Antibody substitutions against a phage tail assembly protein

The target is a phage tail assembly protein, its residues written without a prefix: MKYILTKEYEFEGTKYTEVELNIDELTGKDVSAAKRVWAKSGNYSPLMASDSDFCIYLAAKSAKLPVEFMENLPAKDYCAIAQEVSNFLMG

The starting antibody Fv has heavy (H:) and light (L:) chains, each numbered sequentially: VH: EVQLVQSGAEVKKPGESLRISCKGSGYFTLHQSFEWVRQMPGKGLEWMGDIYPYNSKTNYSPSFQGHVTISADKSISTAYLQWSSLKASDTAMYYCARPDLYDPSLFEYWGQGTLVTVSS VL: DIVMTQTPLSLPVTPGEPASISCKSSQSLYLELAGSSALTWYLQKPGQSPQLLIYWASERASGVPDRFSGSGSGTDFTLKISRVEAEDVGVYYCQNTKEKPWTFGQGTKLEIK

Folding the sequences together gives this model.
């Protein structure tokens, strides 16, 4: 899925206008691996698929981007991307 | 592809200073830590510490705290391991490693090693 | 610091036969919320840098043949090679990957007899 950013975003000298979210290429193994890493950081949520930080971690992995790429996005883009992953997992 | 190229072998005397380097290449080099691992002659692997170049955060193994300095120059994607005064017991192979982008505990990429020999 | 203890330290093997290496940790590596233990295995072939073999106790790294398997949980872990080949020679290390410092076991030298 192609997500169009609300404005031009520069990350490490590269300018982005969109992010390719390959969410539909994620497998149950990818989700389990993310859960293991997320849990090791001391994080917990009774419903990980609705947790925006967990969904952003999966979004970064699906796009082959660092988590810091997502964390530094404008808040509207960050929340919109997290919602796309949450909808995919729960829908 | 992520690659790690370390500086060449060093032959030093006790009391001399030394800085060795590890240059990373590939995508998003600031978002993976540089890990330093010592292997003394005929011995196993020992984690020394790391640095995360994005924010310059360092962690040291208690065994190495105060004995070495870990630093980085993020403009050239390079980490450094440094001694102010070498000892004969510092003779070892020194590896740098970098973790997987999505699991920082997995040392996926390894440099070729830098042999440091300290002898009188 | 979590202490990692490997046995045996030396493992001579006849080609084609199985091999088994034990790793024990001084503290549990199990993470209940992950449902897994944070234990990693590496192989260092002669004259080479270490390479990742197994992570999260039982997951094979990319390109690792299926004759390698990891098992165990908590404090007791095993690396098995179902049928040893000449290219498997080297030193095998387990590593605590639950918490820093990322401590290693002493290593197990596998060699052909």
């Amino acid at each position: 899925m192609k997500y169009i950013l609300t404005k031009e975003y520069e990350f490490e000298g590269t300018k982005y206008t969109e992010v390719e979210l390959n969410i539909d290429e994620l497998t149950g193994k990818d989700v389990s691996a993310a859960k293991r890493v997320w849990a090791k950081s001391g994080n917990y949520s009774p419903l990980m698929a609705s947790d925006s930080d967990f969904c952003i971690y999966l979004a970064a992995k699906s796009a082959k981007l660092p988590v810091e790429f997502m964390e530094n996005l404008p808040a509207k883009d960050y929340c919109a991307i997290a919602q796309e992953v949450s909808n995919f997992l729960m829908g | 592809e992520v690659q790690l190229v370390q500086s060449g072998a060093e032959v030093k005397k006790p009391g001399e200073s030394l800085r060795i380097s590890c240059k990373g290449s590939g995508y998003f080099t600031l978002h993976q830590s540089f890990e330093w691992v010592r292997q003394m002659p005929g011995k196993g692997l020992e984690w020394m510490g790391d640095i995360y170049p994005y924010n310059s955060k360092t962690n040291y193994s208690p065994s190495f705290q105060g004995h070495v300095t870990i630093s980085a120059d993020k403009s050239i994607s390079t980490a450094y391991l440094q001694w102010s005064s070498l000892k004969a017991s510092d003779t070892a192979m020194y590896y740098c490693a970098r973790p997987d982008l999505y699991d920082p505990s997995l040392f996926e990429y390894w440099g070729q090693g830098t042999l440091v020999t300290v002898s009188s | 610091d979590i202490v990692m203890t490997q046995t045996p330290l030396s493992l001579p093997v006849t080609p084609g036969e199985p091999a088994s290496i034990s790793c024990k940790s001084s503290q549990s590596l199990y993470l209940e919320l992950a449902g897994s233990s944070a234990l990693t295995w590496y192989l260092q072939k002669p004259g080479q840098s270490p390479q990742l073999l197994i992570y999260w106790a039982s997951e094979r790294a990319s390109g690792v043949p299926d004759r390698f398997s990891g098992s165990g949980s908590g404090t007791d872990f095993t690396l098995k090679i179902s049928r040893v080949e000449a290219e498997d020679v080297g030193v095998y290390y387990c590593q605590n990957t639950k918490e820093k410092p990322w401590t290693f076991g002493q290593g197990t030298k596998l060699e052909i007899k």

All structures and binding effects here are predicted by computation, not measured at the bench.

Step 1, H:Phe28Ser/H:Tyr102Glu/L:Leu33Tyr, sharply reduces predicted binding, leaving no reliable placement on the target. In the starting design, H:Phe28 rests against Phe11, Leu65 and Pro66, and L:Leu33 against Tyr44. H:Tyr102, in CDR-H3, lies along Ala60, Lys61, Lys64 and Leu65, hydrogen bonding to the Ala60 and Leu65 backbone. Removing both heavy-chain rings probably costs substantial nonpolar contact. The starting design remains the current lead.

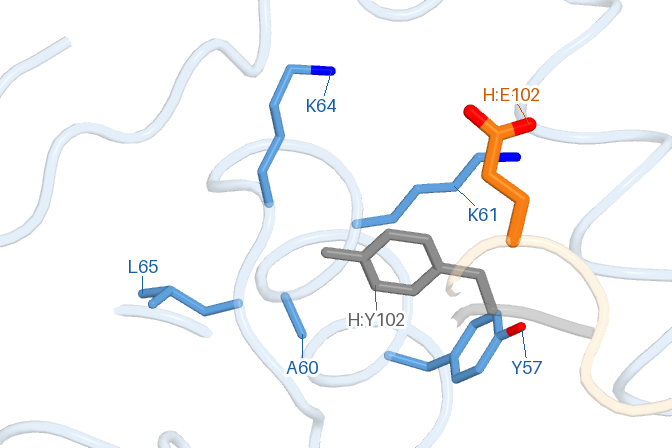
H:Tyr102Glu beside Tyr57, Ala60, Lys61, Lys64 and Leu65, with the old side chain gray, the new one orange and target residues blue. These views use one predicted model apiece and draw its polar contacts as dashes; the text counts only contacts that most of the models share.

Step 2, L:Leu31Ile/L:Ala38Pro/L:Thr97Val, leaves predicted binding essentially unchanged and is not kept. L:Ile31 still touches Lys40, L:Pro38 meets it more fully than alanine did, and L:Val97 retains a backbone hydrogen bond to it. Lost hydrogen bonds from H:Ser105 to Lys40 and L:Ser36 to Arg36 may offset the added contact.

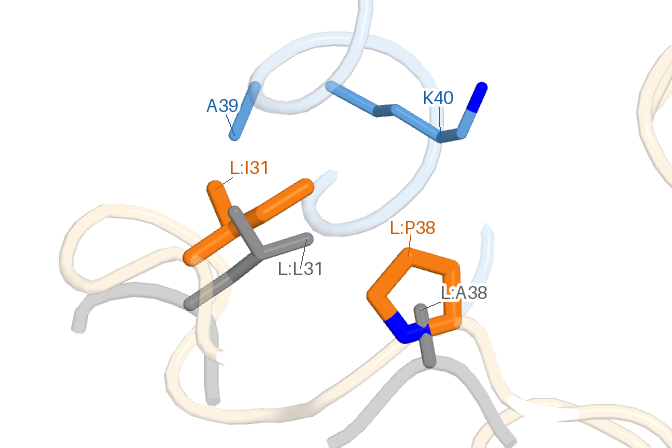
L:Leu31Ile and L:Ala38Pro near Ala39 and Lys40.

In step 3, H:Tyr52Trp/H:Tyr102Leu/L:Leu31Gly is predicted to destabilize the complex severely, and its geometry becomes uncertain. The substitutions remove the H:Tyr52 hydroxyl that bonds to Glu68, the H:Tyr102 ring and the L:Leu31 side chain against Lys40. Any of these losses could contribute.

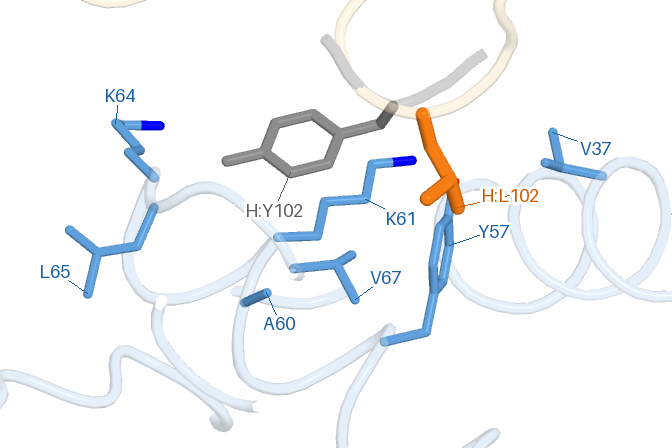
H:Tyr102Leu laid onto the earlier pose, near Tyr57, Ala60, Lys61, Lys64 and Leu65.

Step 4, H:His31Lys/H:Tyr102Gln/L:Leu31Gln, is predicted to diminish binding greatly, with no trustworthy pose. H:His31 in the current lead nestles among Phe11, Glu12, Pro66 and Glu68, hydrogen bonding to both glutamates. Lysine complements their charge but may lack the required shape, although the glutamines could equally be responsible.

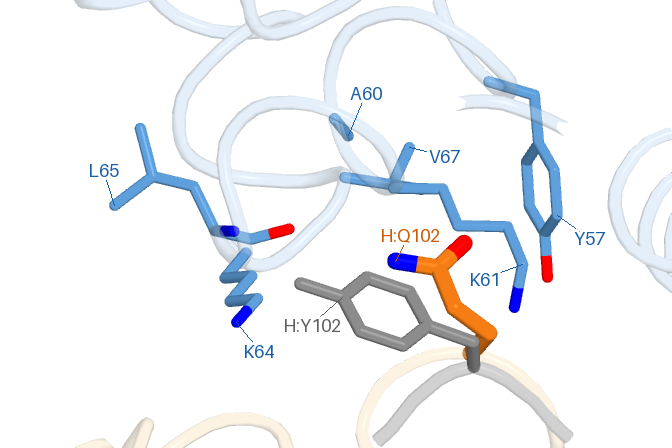
H:Tyr102Gln beside Tyr57, Ala60, Lys61, Lys64 and Leu65.

With H:Phe28Gly/H:His31Phe/L:Leu33Val in step 5, predicted binding is strongly reduced and no dependable arrangement emerges. Glycine gives up the ring against Phe11, Leu65 and Pro66, while phenylalanine cannot make histidine's hydrogen bonds. Keeping H:Tyr102 is apparently not enough.

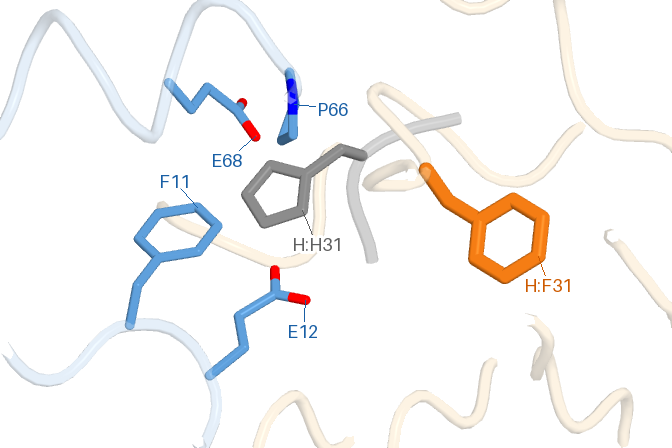
H:His31Phe among Phe11, Glu12, Pro66 and Glu68.

Step 6, L:Tyr30Leu/L:Leu31Ile/L:Leu33Asn, is predicted to boost binding and becomes the current lead. Within CDR-L1, L:Ile31 reaches Ala39 as well as Lys40, and L:Ser36 gains contact with Arg36. L:Asn33 only grazes Ala39, Asn43 and Tyr44, and position L:30 makes no lasting contact before or after. The loop may fit better overall, but isoleucine also appeared in the neutral step 2 and cannot take sole credit.

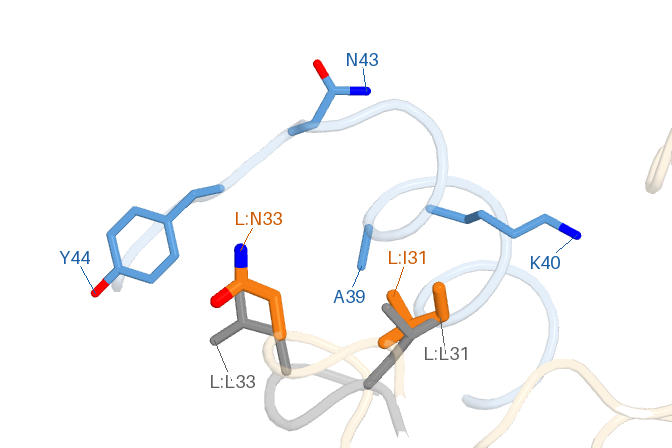
L:Leu33Asn and L:Leu31Ile near Ala39, Lys40, Asn43 and Tyr44.

Step 7, H:Thr29Gly/H:Asp103Asn/L:Asn33Lys, greatly reduces predicted binding, and the complex cannot be modelled with confidence. In the current lead, H:Thr29 hydrogen bonds to Glu12 and touches Pro66, while H:Asp103 meets Val37 and forms a salt bridge with Lys40. Removing that negative charge while adding a lysine plausibly works against a patch that is already positive.

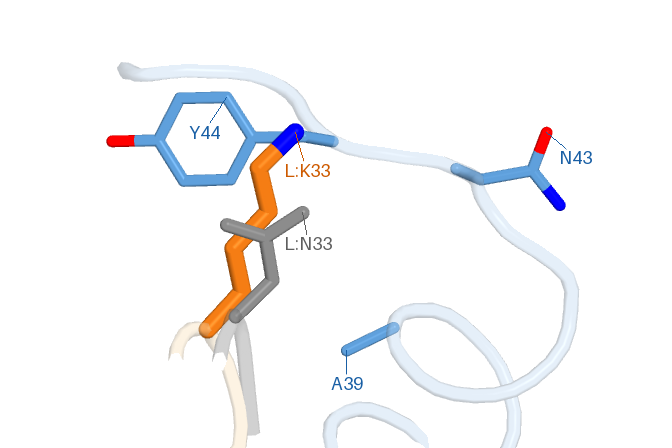
L:Asn33Lys near Ala39, Asn43 and Tyr44.

For H:Phe34Tyr/H:Pro99Asp/L:Thr97Val, step 8, predicted binding is improved, and all three are carried forward. Neither heavy-chain position touches the target consistently, and L:Val97 preserves the backbone bond to Lys40. The effect may be indirect: H:Phe28 regains its contact with Phe11, Leu65 and Pro66, while H:Thr29 and H:Leu30 lose hydrogen bonds to Glu12.

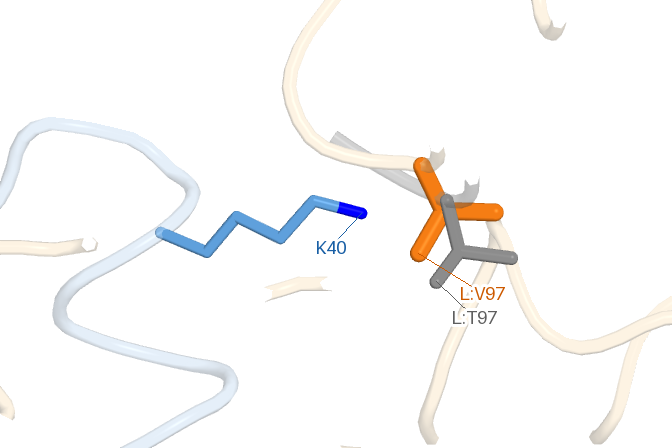
L:Thr97Val beside Lys40.

Step 9, H:His31Tyr/H:Tyr52Lys/L:Asn33Glu, is predicted to diminish binding. H:Lys52 replaces a hydrogen bond to Glu68 with a salt bridge, and L:Glu33 stays against Tyr44. However, H:Tyr31 lacks histidine's bond to Glu68, H:Tyr54 loses its hold on Glu68 and Asn72, and H:Ser105 stops bonding to Lys40. The new charge pair seems not to compensate.

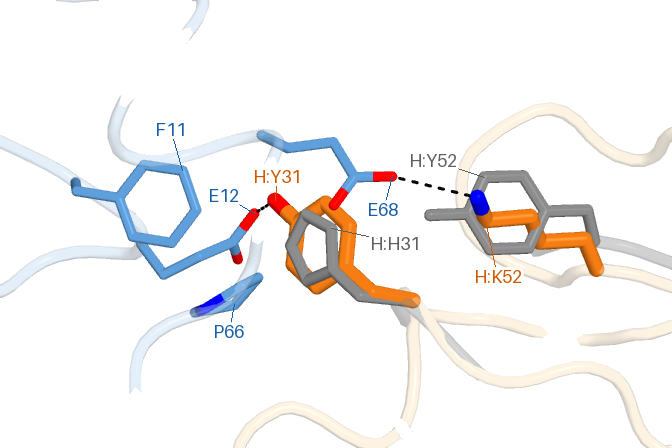
H:His31Tyr and H:Tyr52Lys near Phe11, Glu12, Pro66 and Glu68.

In step 10, H:Phe28Trp/H:Asp103Trp/L:Ile31Asp is predicted to destabilize the complex heavily, leaving its pose unresolved. H:Trp28 remains aromatic, but H:Trp103 adds considerable bulk where aspartate meets Val37, and L:Asp31 puts charge where isoleucine covers Ala39 and Lys40. Crowding or lost nonpolar contact could explain the result.

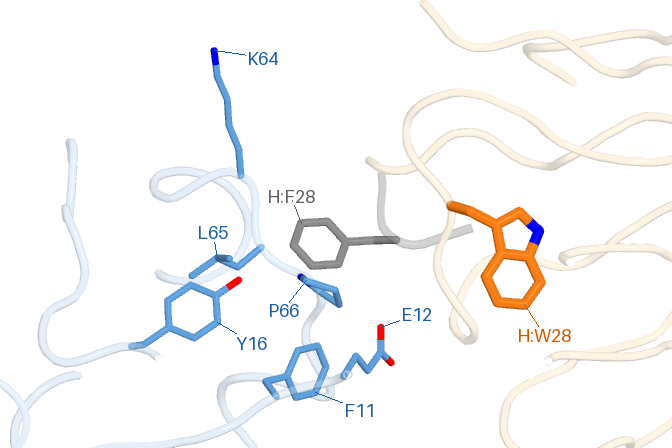
H:Phe28Trp laid onto the earlier pose, near Phe11, Lys64, Leu65 and Pro66.

Step 11, L:Asn33Pro/L:Ala34Gln/L:Lys98Arg, markedly reduces predicted binding and repositions the antibody. L:Pro33 leaves Tyr44, L:Gln34 trades alanine's contact with Arg36 for a brush with Gly28 and Ser32, and L:Arg98 skims Arg36 instead of Lys40. H:Phe28 also leaves its patch. Proline's rigidity or glutamine's size may distort CDR-L1.

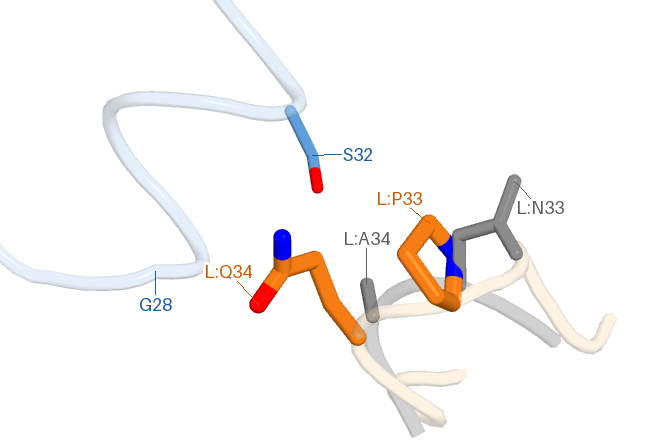
L:Ala34Gln and L:Asn33Pro near Gly28 and Ser32, with the old binder laid onto the new pose.

Predicted binding is about the same after step 12, H:Ser33Asn/L:Ala38Pro/L:Trp102Tyr, so the current lead stands. Position H:33 has no persistent target contact, L:Pro38 sits against Lys40 as alanine did, and either ring at L:102 only grazes that lysine. H:Ser105 loses its bond to Lys40, and L:Ser36 and L:Trp56 lose contact with Arg36 and Val37 respectively, at little apparent net cost.

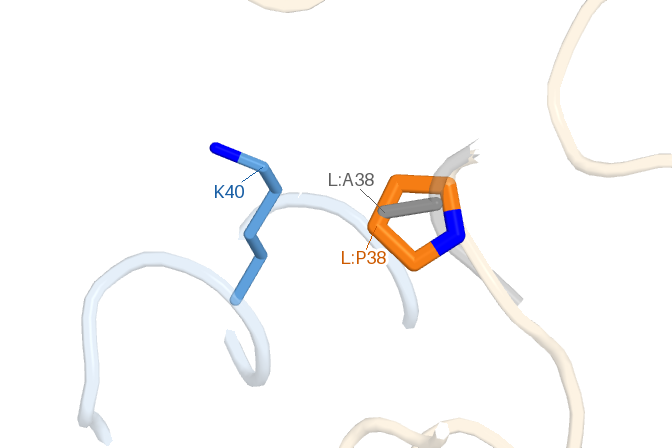
L:Ala38Pro beside Lys40.

Step 13, H:Ser33Asn/H:Leu106Ile/L:Ala38Pro, is predicted to stabilize the complex and becomes the current lead. The same contacts disappear as in step 12, but H:Ser105 now lies against Lys40. Neither leucine nor isoleucine at H:106 contacts the target steadily. The comparison suggests that isoleucine adjusts CDR-H3 favorably, that retaining L:Trp102 helps, or both.

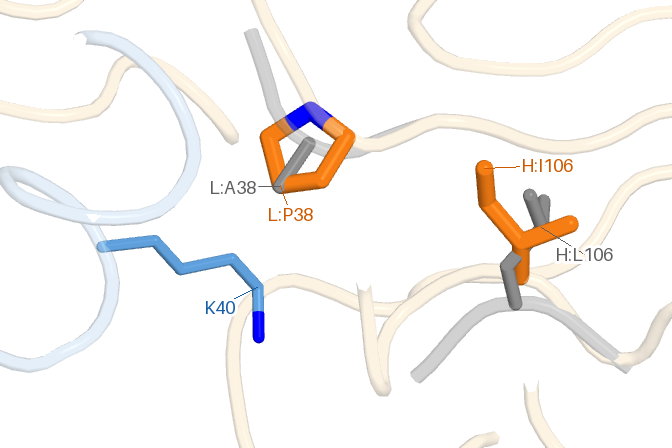
L:Ala38Pro and H:Leu106Ile, with Lys40 shown.

Step 14, H:Phe28Trp/H:Tyr102Phe/L:Asn33Arg, leaves predicted binding roughly level and is not adopted. H:Phe102 keeps most of tyrosine's contacts but loses the bonds to the Ala60 and Leu65 backbone. H:Trp28 covers the same patch as phenylalanine and adds a bond to the Lys64 backbone, possibly compensating. L:Arg33 stays against Tyr44. The ring at H:102 thus appears more important than its hydroxyl, and H:Trp28 alone is unlikely to explain step 10.

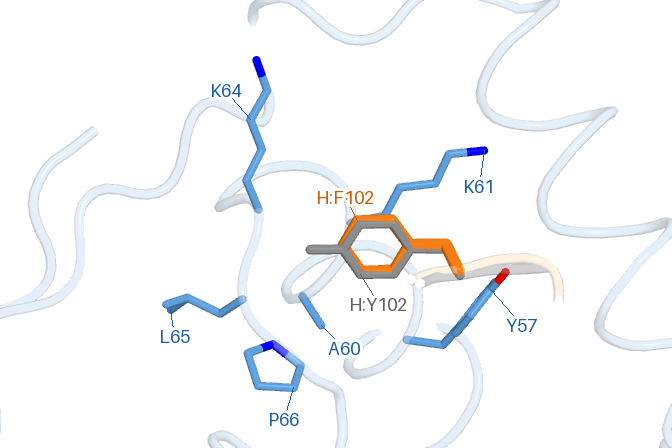
H:Tyr102Phe beside Tyr57, Ala60, Lys61, Lys64 and Leu65.

With step 15, H:Leu101Phe/H:Asp103Tyr/L:Trp56Tyr, predicted binding is greatly reduced and the antibody shifts. H:Phe101 gains contacts with Ala33, Ala34, Arg36 and Val37, while H:Tyr103 moves from Val37 to Lys29. L:Tyr56 loses tryptophan's contact with Arg36 and Lys40, and H:Tyr102 lets go of Ala60 and its bond to Tyr57. The added CDR-H3 bulk may displace these established contacts.

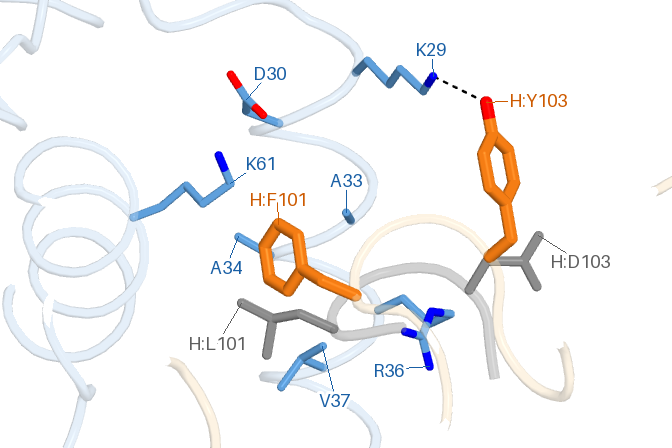
H:Leu101Phe and H:Asp103Tyr near Lys29, Ala33, Ala34, Arg36 and Val37, with the old binder laid onto the new pose.

Step 16, H:Tyr102Gln/L:Ile31Asp/L:Pro38Ala, is predicted to diminish binding substantially, with an altered pose. H:Gln102 retains only the backbone bond to Tyr57 and contact with Lys61. L:Asp31 loses Ala39, L:Ala38 merely brushes Lys40, and H:Ser105 withdraws from it. Since earlier leads tolerate L:Ala38, the lost ring and the aspartate are the likelier causes.

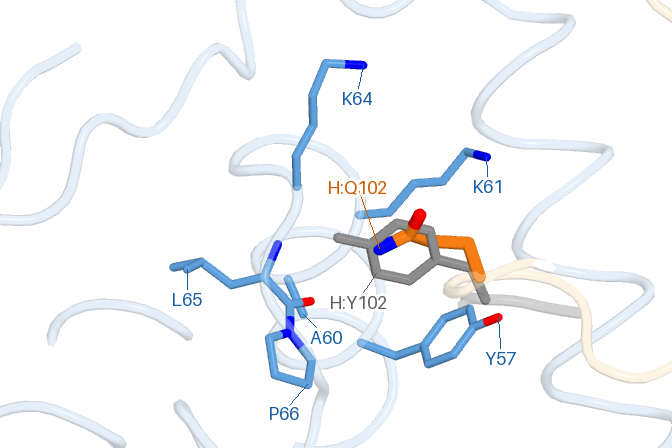
H:Tyr102Gln beside Tyr57, Ala60, Lys61, Lys64 and Leu65.

The best design comes from step 13 and includes the substitutions of steps 6 and 8. Its interface is confidently modelled, and its predicted binding is greatly improved over the start: VH: EVQLVQSGAEVKKPGESLRISCKGSGYFTLHQNYEWVRQMPGKGLEWMGDIYPYNSKTNYSPSFQGHVTISADKSISTAYLQWSSLKASDTAMYYCARDDLYDPSIFEYWGQGTLVTVSS VL: DIVMTQTPLSLPVTPGEPASISCKSSQSLLIENAGSSPLTWYLQKPGQSPQLLIYWASERASGVPDRFSGSGSGTDFTLKISRVEAEDVGVYYCQNVKEKPWTFGQGTKLEIK

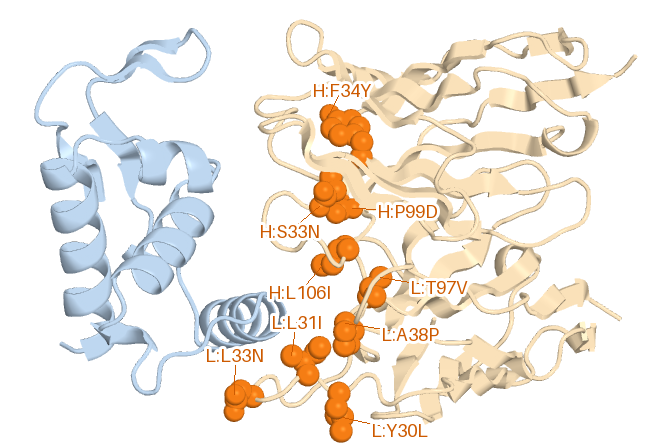
The final complex, with the target pale blue, the binder pale orange and side chains differing from the start as orange spheres.

For this target, the predictions favor an aromatic ring at H:102 along Ala60, Lys61, Lys64 and Leu65, and another at H:28 over Phe11, Leu65 and Pro66. They favor histidine at H:31 between Glu12 and Glu68, with H:Tyr52 and H:Tyr54 hydrogen bonding to Glu68 and Asn72. Around Arg36, Ala39 and Lys40, the preferred set is nonpolar L:Ile31, L:Pro38 and L:Trp56, small L:Ala34, and acidic L:Glu59 paired with Arg36. Position L:33 is more permissive, and conservative substitutions just outside the interface are worth exploring.

The predictions argue against nonaromatic residues at H:28 or H:102, replacing H:Asp103, especially with a large ring, and glycine or polar residues at L:31. Because every step combines substitutions, these preferences are inferred from recurring patterns.